# Redesigning a nanobody against an ATP-binding protein

The target, an ATP-binding protein: MTDADGQRDESGSGPVSIGRMTLYPEPESVARARRWFRKFLDPYDLSCSLDDCVLMISELVTNAILYGEAEDEWRVRVEWWRVNEALRVDVHNPGFPAHVRMRQPTADEAHGRGLCLVNELSDSWSAGPSPFGGTVVSFLVDGAWKS

The starting nanobody, numbered sequentially along its chain: QVQLVESGGGLVQAGDSLRLSCAASGRTLYLRLMAWFRQAPGKEREFVAAIIPMLSETYYADSVRGRFTISKDNAKNTVNLRMNSLKSEDTAIYYCAAYRTVLPPSELPNYPRAYWGQGTQVTVSS

Computed backbone of the complex, before any changes:
Amino acid sequence: MTDADGQRDESGSGPVSIGRMTLYPEPESVARARRWFRKFLDPYDLSCSLDDCVLMISELVTNAILYGEAEDEWRVRVEWWRVNEALRVDVHNPGFPAHVRMRQPTADEAHGRGLCLVNELSDSWSAGPSPFGGTVVSFLVDGAWKS
Amino acid sequence: QVQLVESGGGLVQAGDSLRLSCAASGRTLYLRLMAWFRQAPGKEREFVAAIIPMLSETYYADSVRGRFTISKDNAKNTVNLRMNSLKSEDTAIYYCAAYRTVLPPSELPNYPRAYWGQGTQVTVSS
């Protein structure tokens, strides 16, 4: 079910959830993530490049699939938020946080390719422990919403 | 869980070629990286080659670069190692390994959740 635009005017005390999706950890889910995110955000009046955001989500979902690990069936979780004037996108996977700390951009071109792109196209990004277990990688695009 | 079966080993002359195959079965949907290792008598297991099928990317140890080629046959769910211009120092037991996550080659040998095959002997005589 697609979330409604903005839900309502929230105070500036915290992020406002705009939408979310979960994806099976399979290659087809990368394309699905692109289509669903674009569809959810299409009605919004964005000041940022939706194409750039879709590209970054594609790279982060790819990385989540490659670096995620669990004994049983698991899903990639993607959430996006309004944070004042910024758009924040969080990509969660059950992988170990150590993957992010141990990665060297020049040592592994495959792993670093997506994060290099995210670093180039976003205003900031981060990685850390997910509240759902595992790892979350996030990017932020400032001035994403028209006031 | 995951079963790996290597085949294709044997005795060959220096300069010959061989093709090793690793068939994966079981819960293979989550395998992200497949690799070949080798272990010569009295030596530690060493990395040979790896493939990340989702990215179509391959990696090689310096000692085999240009001579060995790793590839994946998606229809048969097998990973192959074509070994050309074989040398006596390539003599070893070759092991297939599979991983549910992508790791640097330096972390692969000791990763506790790796799947390993039984190995196949390659012997290269002068």

Every structure here is a prediction, and each verdict on binding was computed from those structures rather than measured.

Trial 1. E57→Q in CDR2, with T101→K and Y111→N in CDR3, made predicted binding far weaker. E57 had formed a salt bridge with target R113, T101 had hydrogen-bonded to the backbone of target L66 and Y67, and Y111 to target E69. The variant had no reliable pose, perhaps because several polar anchors changed at once.

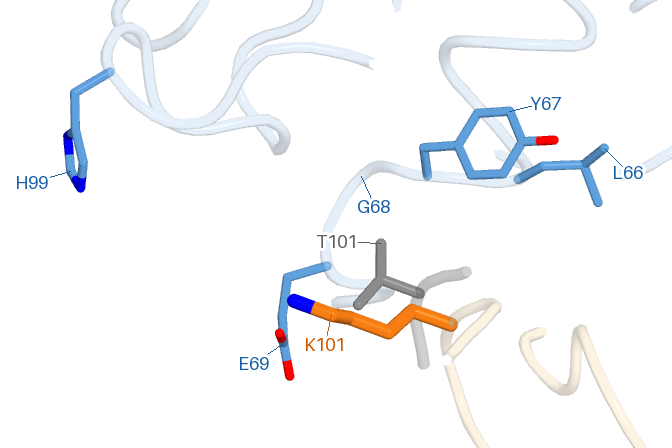
T101→K near target L66, Y67 and E69, with the old side chain gray, the new one orange and target residues blue. In every panel, a dashed line is a polar contact in that particular model; the text follows the consensus of the predictions, so the two can differ.

Trial 2. With I52→P in CDR2 and T101→R, the nanobody was far less likely to bind, by the model. I52 had only grazed target L66 and A110, but proline may have distorted the backbone, while arginine replaced threonine's compact hydrogen-bonding group. No convincing complex emerged.

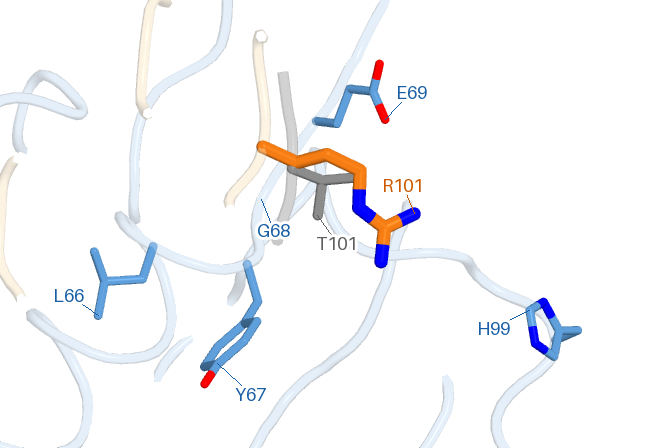
T101→R near target L66, Y67 and E69.

Trial 3. Predicted binding was also much weaker after R32→W in CDR1 and T101→Q. R32 had hydrogen-bonded to the backbone of target P25 and I65 and rested against I65 and L66. A rigid tryptophan would struggle to copy that reach, though the uncertain pose left either substitution suspect.

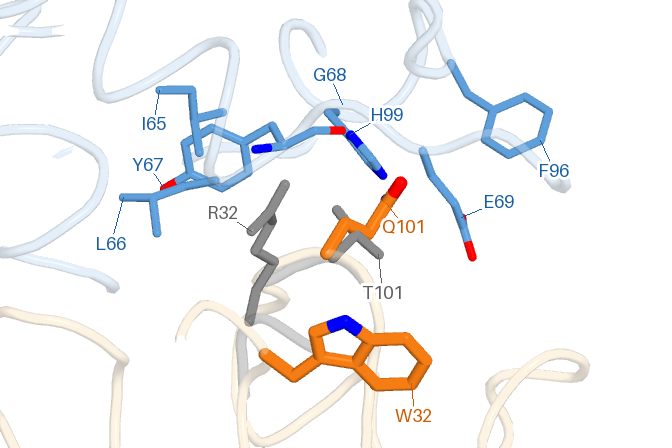
R32→W and T101→Q laid onto the earlier pose, near target I65, L66 and E69.

Trial 4. R100→Y and V102→A, both in CDR3, gave stronger predicted binding, and this variant became the incumbent. Tyrosine still lay against target E69 but lost arginine's hydrogen bond to the A70 backbone. Alanine kept valine's packing on target L66 and Y67 and its backbone hydrogen bond to L66, so a small side chain seemed sufficient. These contacts did not explain the gain.

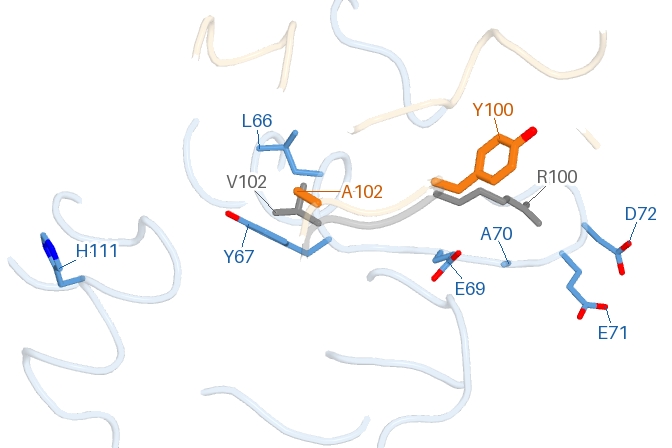
R100→Y and V102→A near target L66, Y67, E69 and A70.

Trial 5. The model judged binding far less likely with A102→M, Y111→N and R113→K, all in CDR3, and could not place the nanobody reliably. Y111 and R113 had held target E69 through a hydrogen bond and a salt bridge. Their shorter replacements may have missed it, or methionine may have crowded target L66 and Y67.

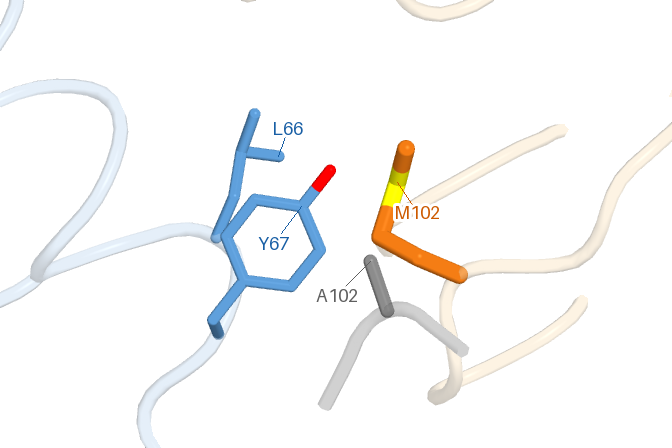
A102→M beside target L66 and Y67.

Trial 6. Pairing Y100→R with R113→P made predicted binding much weaker. Arginine at 100 had been tolerated at the start, which pointed suspicion at proline. It could not replace R113's salt bridge with target E69 and may have bent the loop. The pose was unresolved.

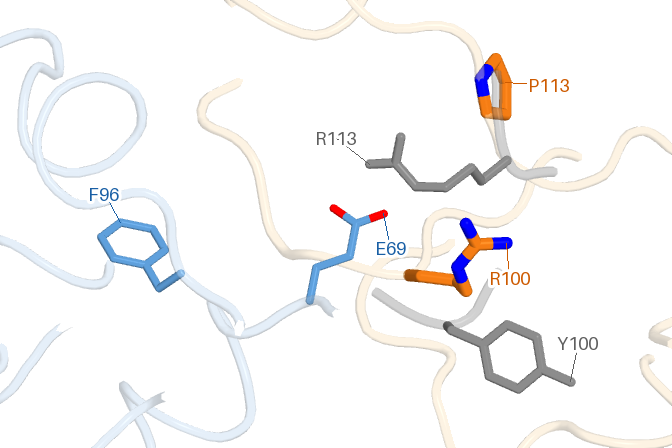
Y100→R and R113→P near target E69 and F96.

Trial 7. R32→Y and R113→I left the nanobody far less likely to bind, by the model, with no dependable pose. One arginine had bonded to the backbone of target P25 and I65, the other to E69. Both replacements were uncharged and poorly shaped to repeat those interactions.

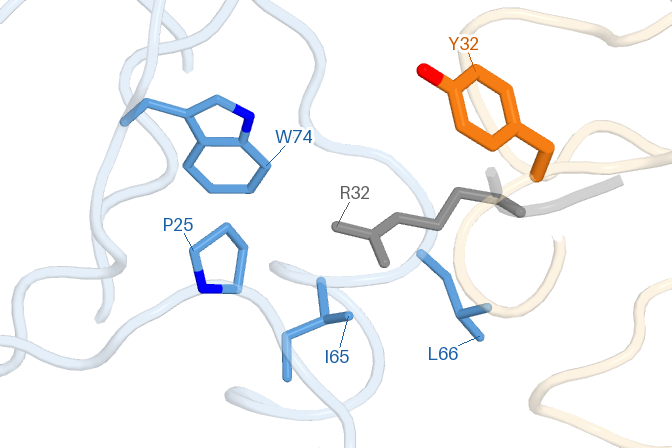
R32→Y laid onto the earlier pose, near target P25, I65 and L66.

Trial 8. For M54→L in CDR2 plus T101→Q, predicted binding was far weaker. Methionine had spread across target P27, T62, I65 and L66. Leucine is shorter, and glutamine may have disturbed threonine's bonds to the target backbone, but without a trustworthy pose the cause stayed open.

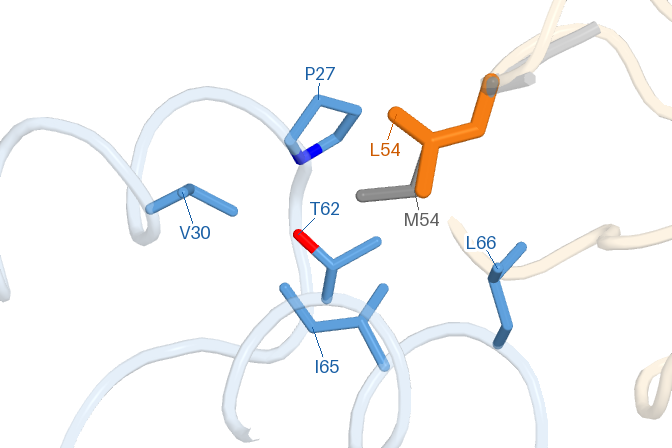
M54→L laid onto the earlier pose, near target P27, T62, I65 and L66.

Trial 9. Combining I52→H, M54→L and T101→K strengthened predicted binding and produced a new incumbent. The pose shifted. H52 still only brushed target L66, L54 packed on just I65 and L66, and K101 gave up threonine's backbone bonds to lie along acidic E69 and E71, a plausible home for a positive charge.

In CDR1, R27 gained a salt bridge with target E73 and L29 met P25, while R32 lost its bond to P25 and its packing on I65 and L66. L54 and K101 had each appeared in a much weaker variant, so their value probably depended on the combination.

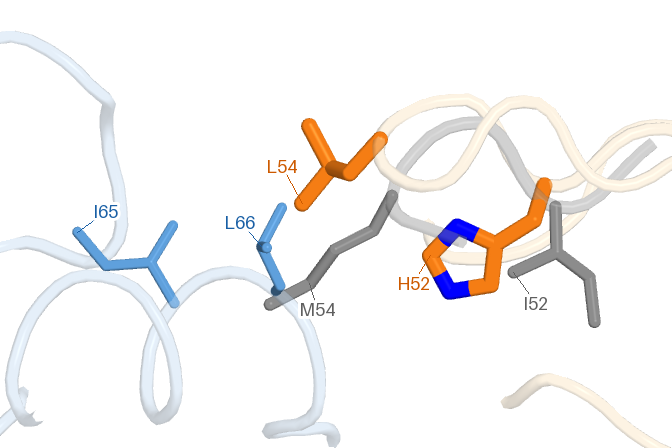
I52→H and M54→L near target I65 and L66, with the old binder laid onto the new pose.

Trial 10. Binding became far less likely, by the model, with R32→L, Y100→R and K101→T. In the incumbent, R32 hydrogen-bonded to the backbone of target I65 and G68, which leucine's side chain cannot do. Threonine also removed a positive charge beside target E69 and E71. No clear pose remained.

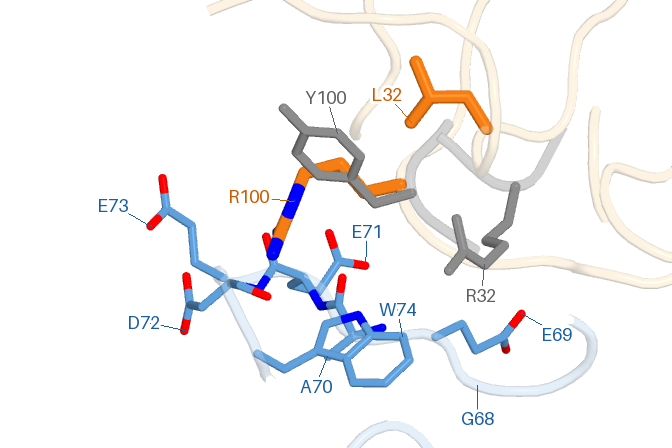
R32→L and Y100→R laid onto the earlier pose, near target G68, E69 and E71.

Trial 11. Three CDR3 substitutions, Y100→R, K101→P and P109→G, made predicted binding much weaker. Y100 and K101 had both rested on target E71, while P109 had no lasting contact. Adding one proline and removing another may have reshaped the loop, and the model found no convincing placement.

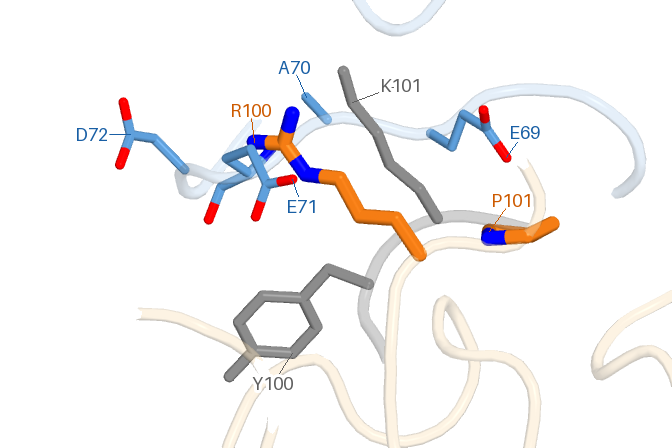
Y100→R and K101→P laid onto the earlier pose, near target E69 and E71.

Trial 12. R32→K with L54→M was far less likely to bind, by the model, and gave no reliable pose. Lysine kept the charge but lacked arginine's broad hydrogen-bonding tip, which may be needed to bridge target I65 and G68. Methionine might also have suited I65 and L66 less well in the shifted pose.

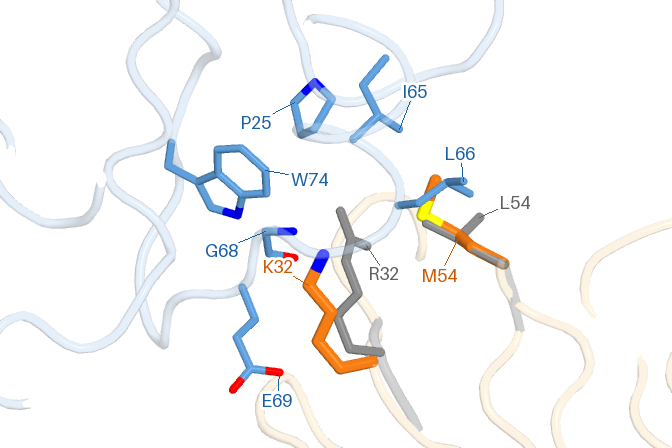
R32→K and L54→M laid onto the earlier pose, near target I65, L66 and G68.

Trial 13. In CDR1, L29→V and Y30→K left predicted binding far weaker. Both original residues had packed on target P25, and Y30 also on E73 and W74. A shorter valine and a flexible, charged lysine probably covered these rings poorly, though the pose was too uncertain to tell.

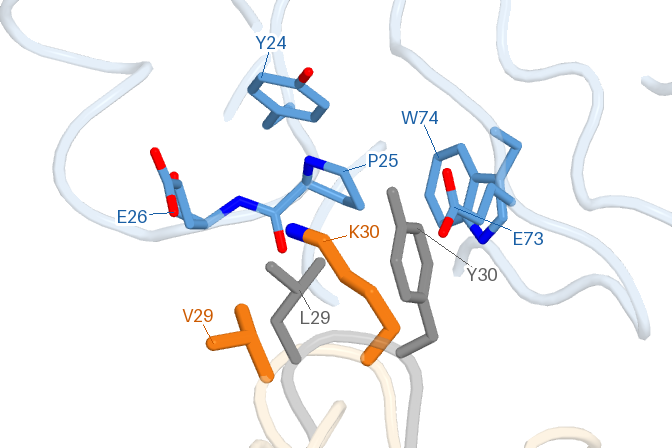
L29→V and Y30→K laid onto the earlier pose, near target P25, E73 and W74.

Trial 14. With L29→F and Y100→R, predicted binding was stronger, and the pair entered the incumbent. Phenylalanine extended leucine's contact with target P25 to Y24 and E26, as might be expected of a broad ring. Arginine traded packing on target E71 for a hydrogen bond to its backbone, and Y30 gained one to the backbone of target W74. Neither substitution could be credited alone.

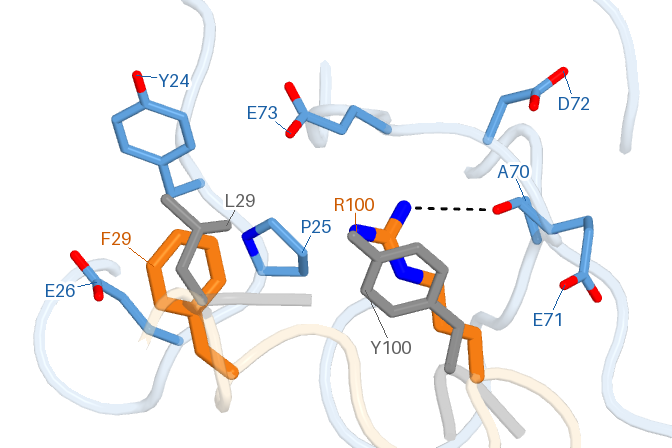
L29→F and Y100→R near target Y24, P25, E26 and E71.

Trial 15. The model rated F29→L and Y30→F, together with L55→T in CDR2, far less likely to bind. The pose moved, and L29 made no lasting contact. F30 merely grazed target P25, losing tyrosine's packing and hydrogen bond at W74. T55 just brushed target Y67, where leucine had packed on L66 and Y67. Less nonpolar surface and the missing hydroxyl may both have mattered.

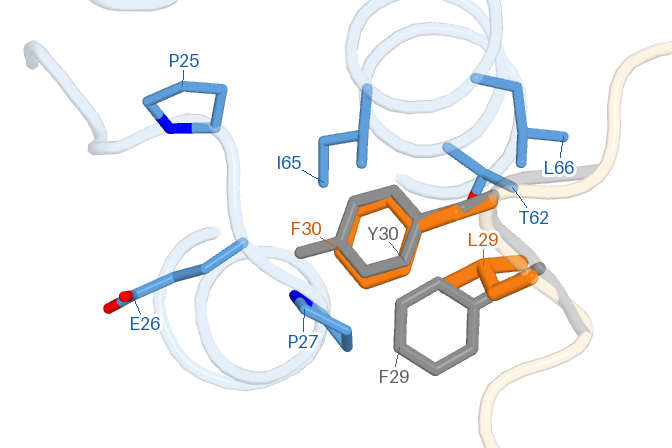
F29→L and Y30→F near target P25 and E26, with the old binder laid onto the new pose.

Trial 16. R100→Y and R113→L weakened predicted binding. Tyrosine only skimmed target residues 69 to 72, losing the bond to the E71 backbone. L113 still packed on target E71 but could not keep the salt bridges to E71 and D72, and Y111 also lost hold of E71. K101 gained a salt bridge there, apparently too little to replace two arginines beside an acidic loop.

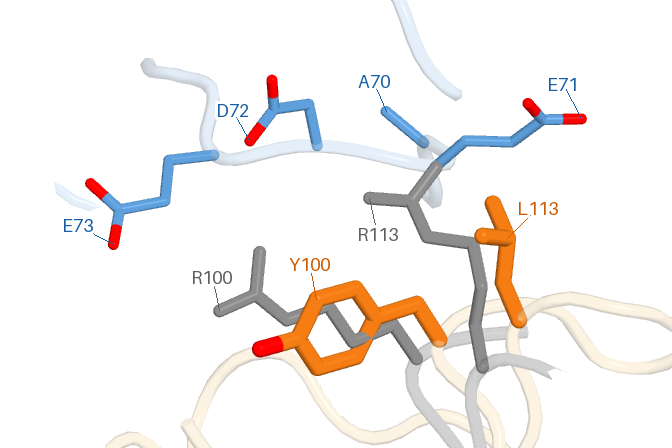
R100→Y and R113→L near target E71 and D72.

The best design came from trial 14 and differed from the start by L29→F, I52→H, M54→L, T101→K and V102→A. Its predicted binding was far stronger than the starting nanobody's, with moderate confidence in the interface.

Its sequence: QVQLVESGGGLVQAGDSLRLSCAASGRTFYLRLMAWFRQAPGKEREFVAAIHPLLSETYYADSVRGRFTISKDNAKNTVNLRMNSLKSEDTAIYYCAAYRKALPPSELPNYPRAYWGQGTQVTVSS

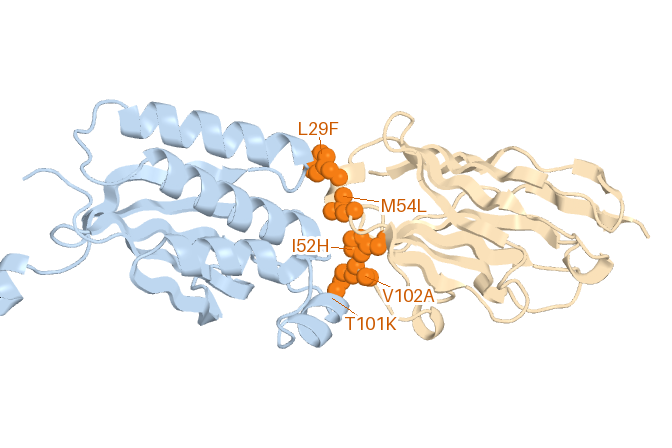
The final complex, with the target pale blue, the binder pale orange and side chains that differ from the start as orange spheres.

The predictions favor a binder that covers three patches. The target's acidic loop, E69 to E73, takes positive charges and hydrogen-bond donors from binder R27, R100, K101, Y111 and R113. Target Y24, P25 and W74 suit aromatic rings, supplied by F29 and Y30. The helical stretch from I65 to Y67 suits leucines at binder positions 54 and 55, with R32 bonding to the backbone of I65 and G68 and a small A102 bonding through its own backbone to E69.

The predictions argue against replacing R32, Y30, Y111 or R113, even with similar residues, and against new prolines in the binding loops. Every such variant had weaker predicted binding, although each carried other substitutions too, so no single position was proved essential.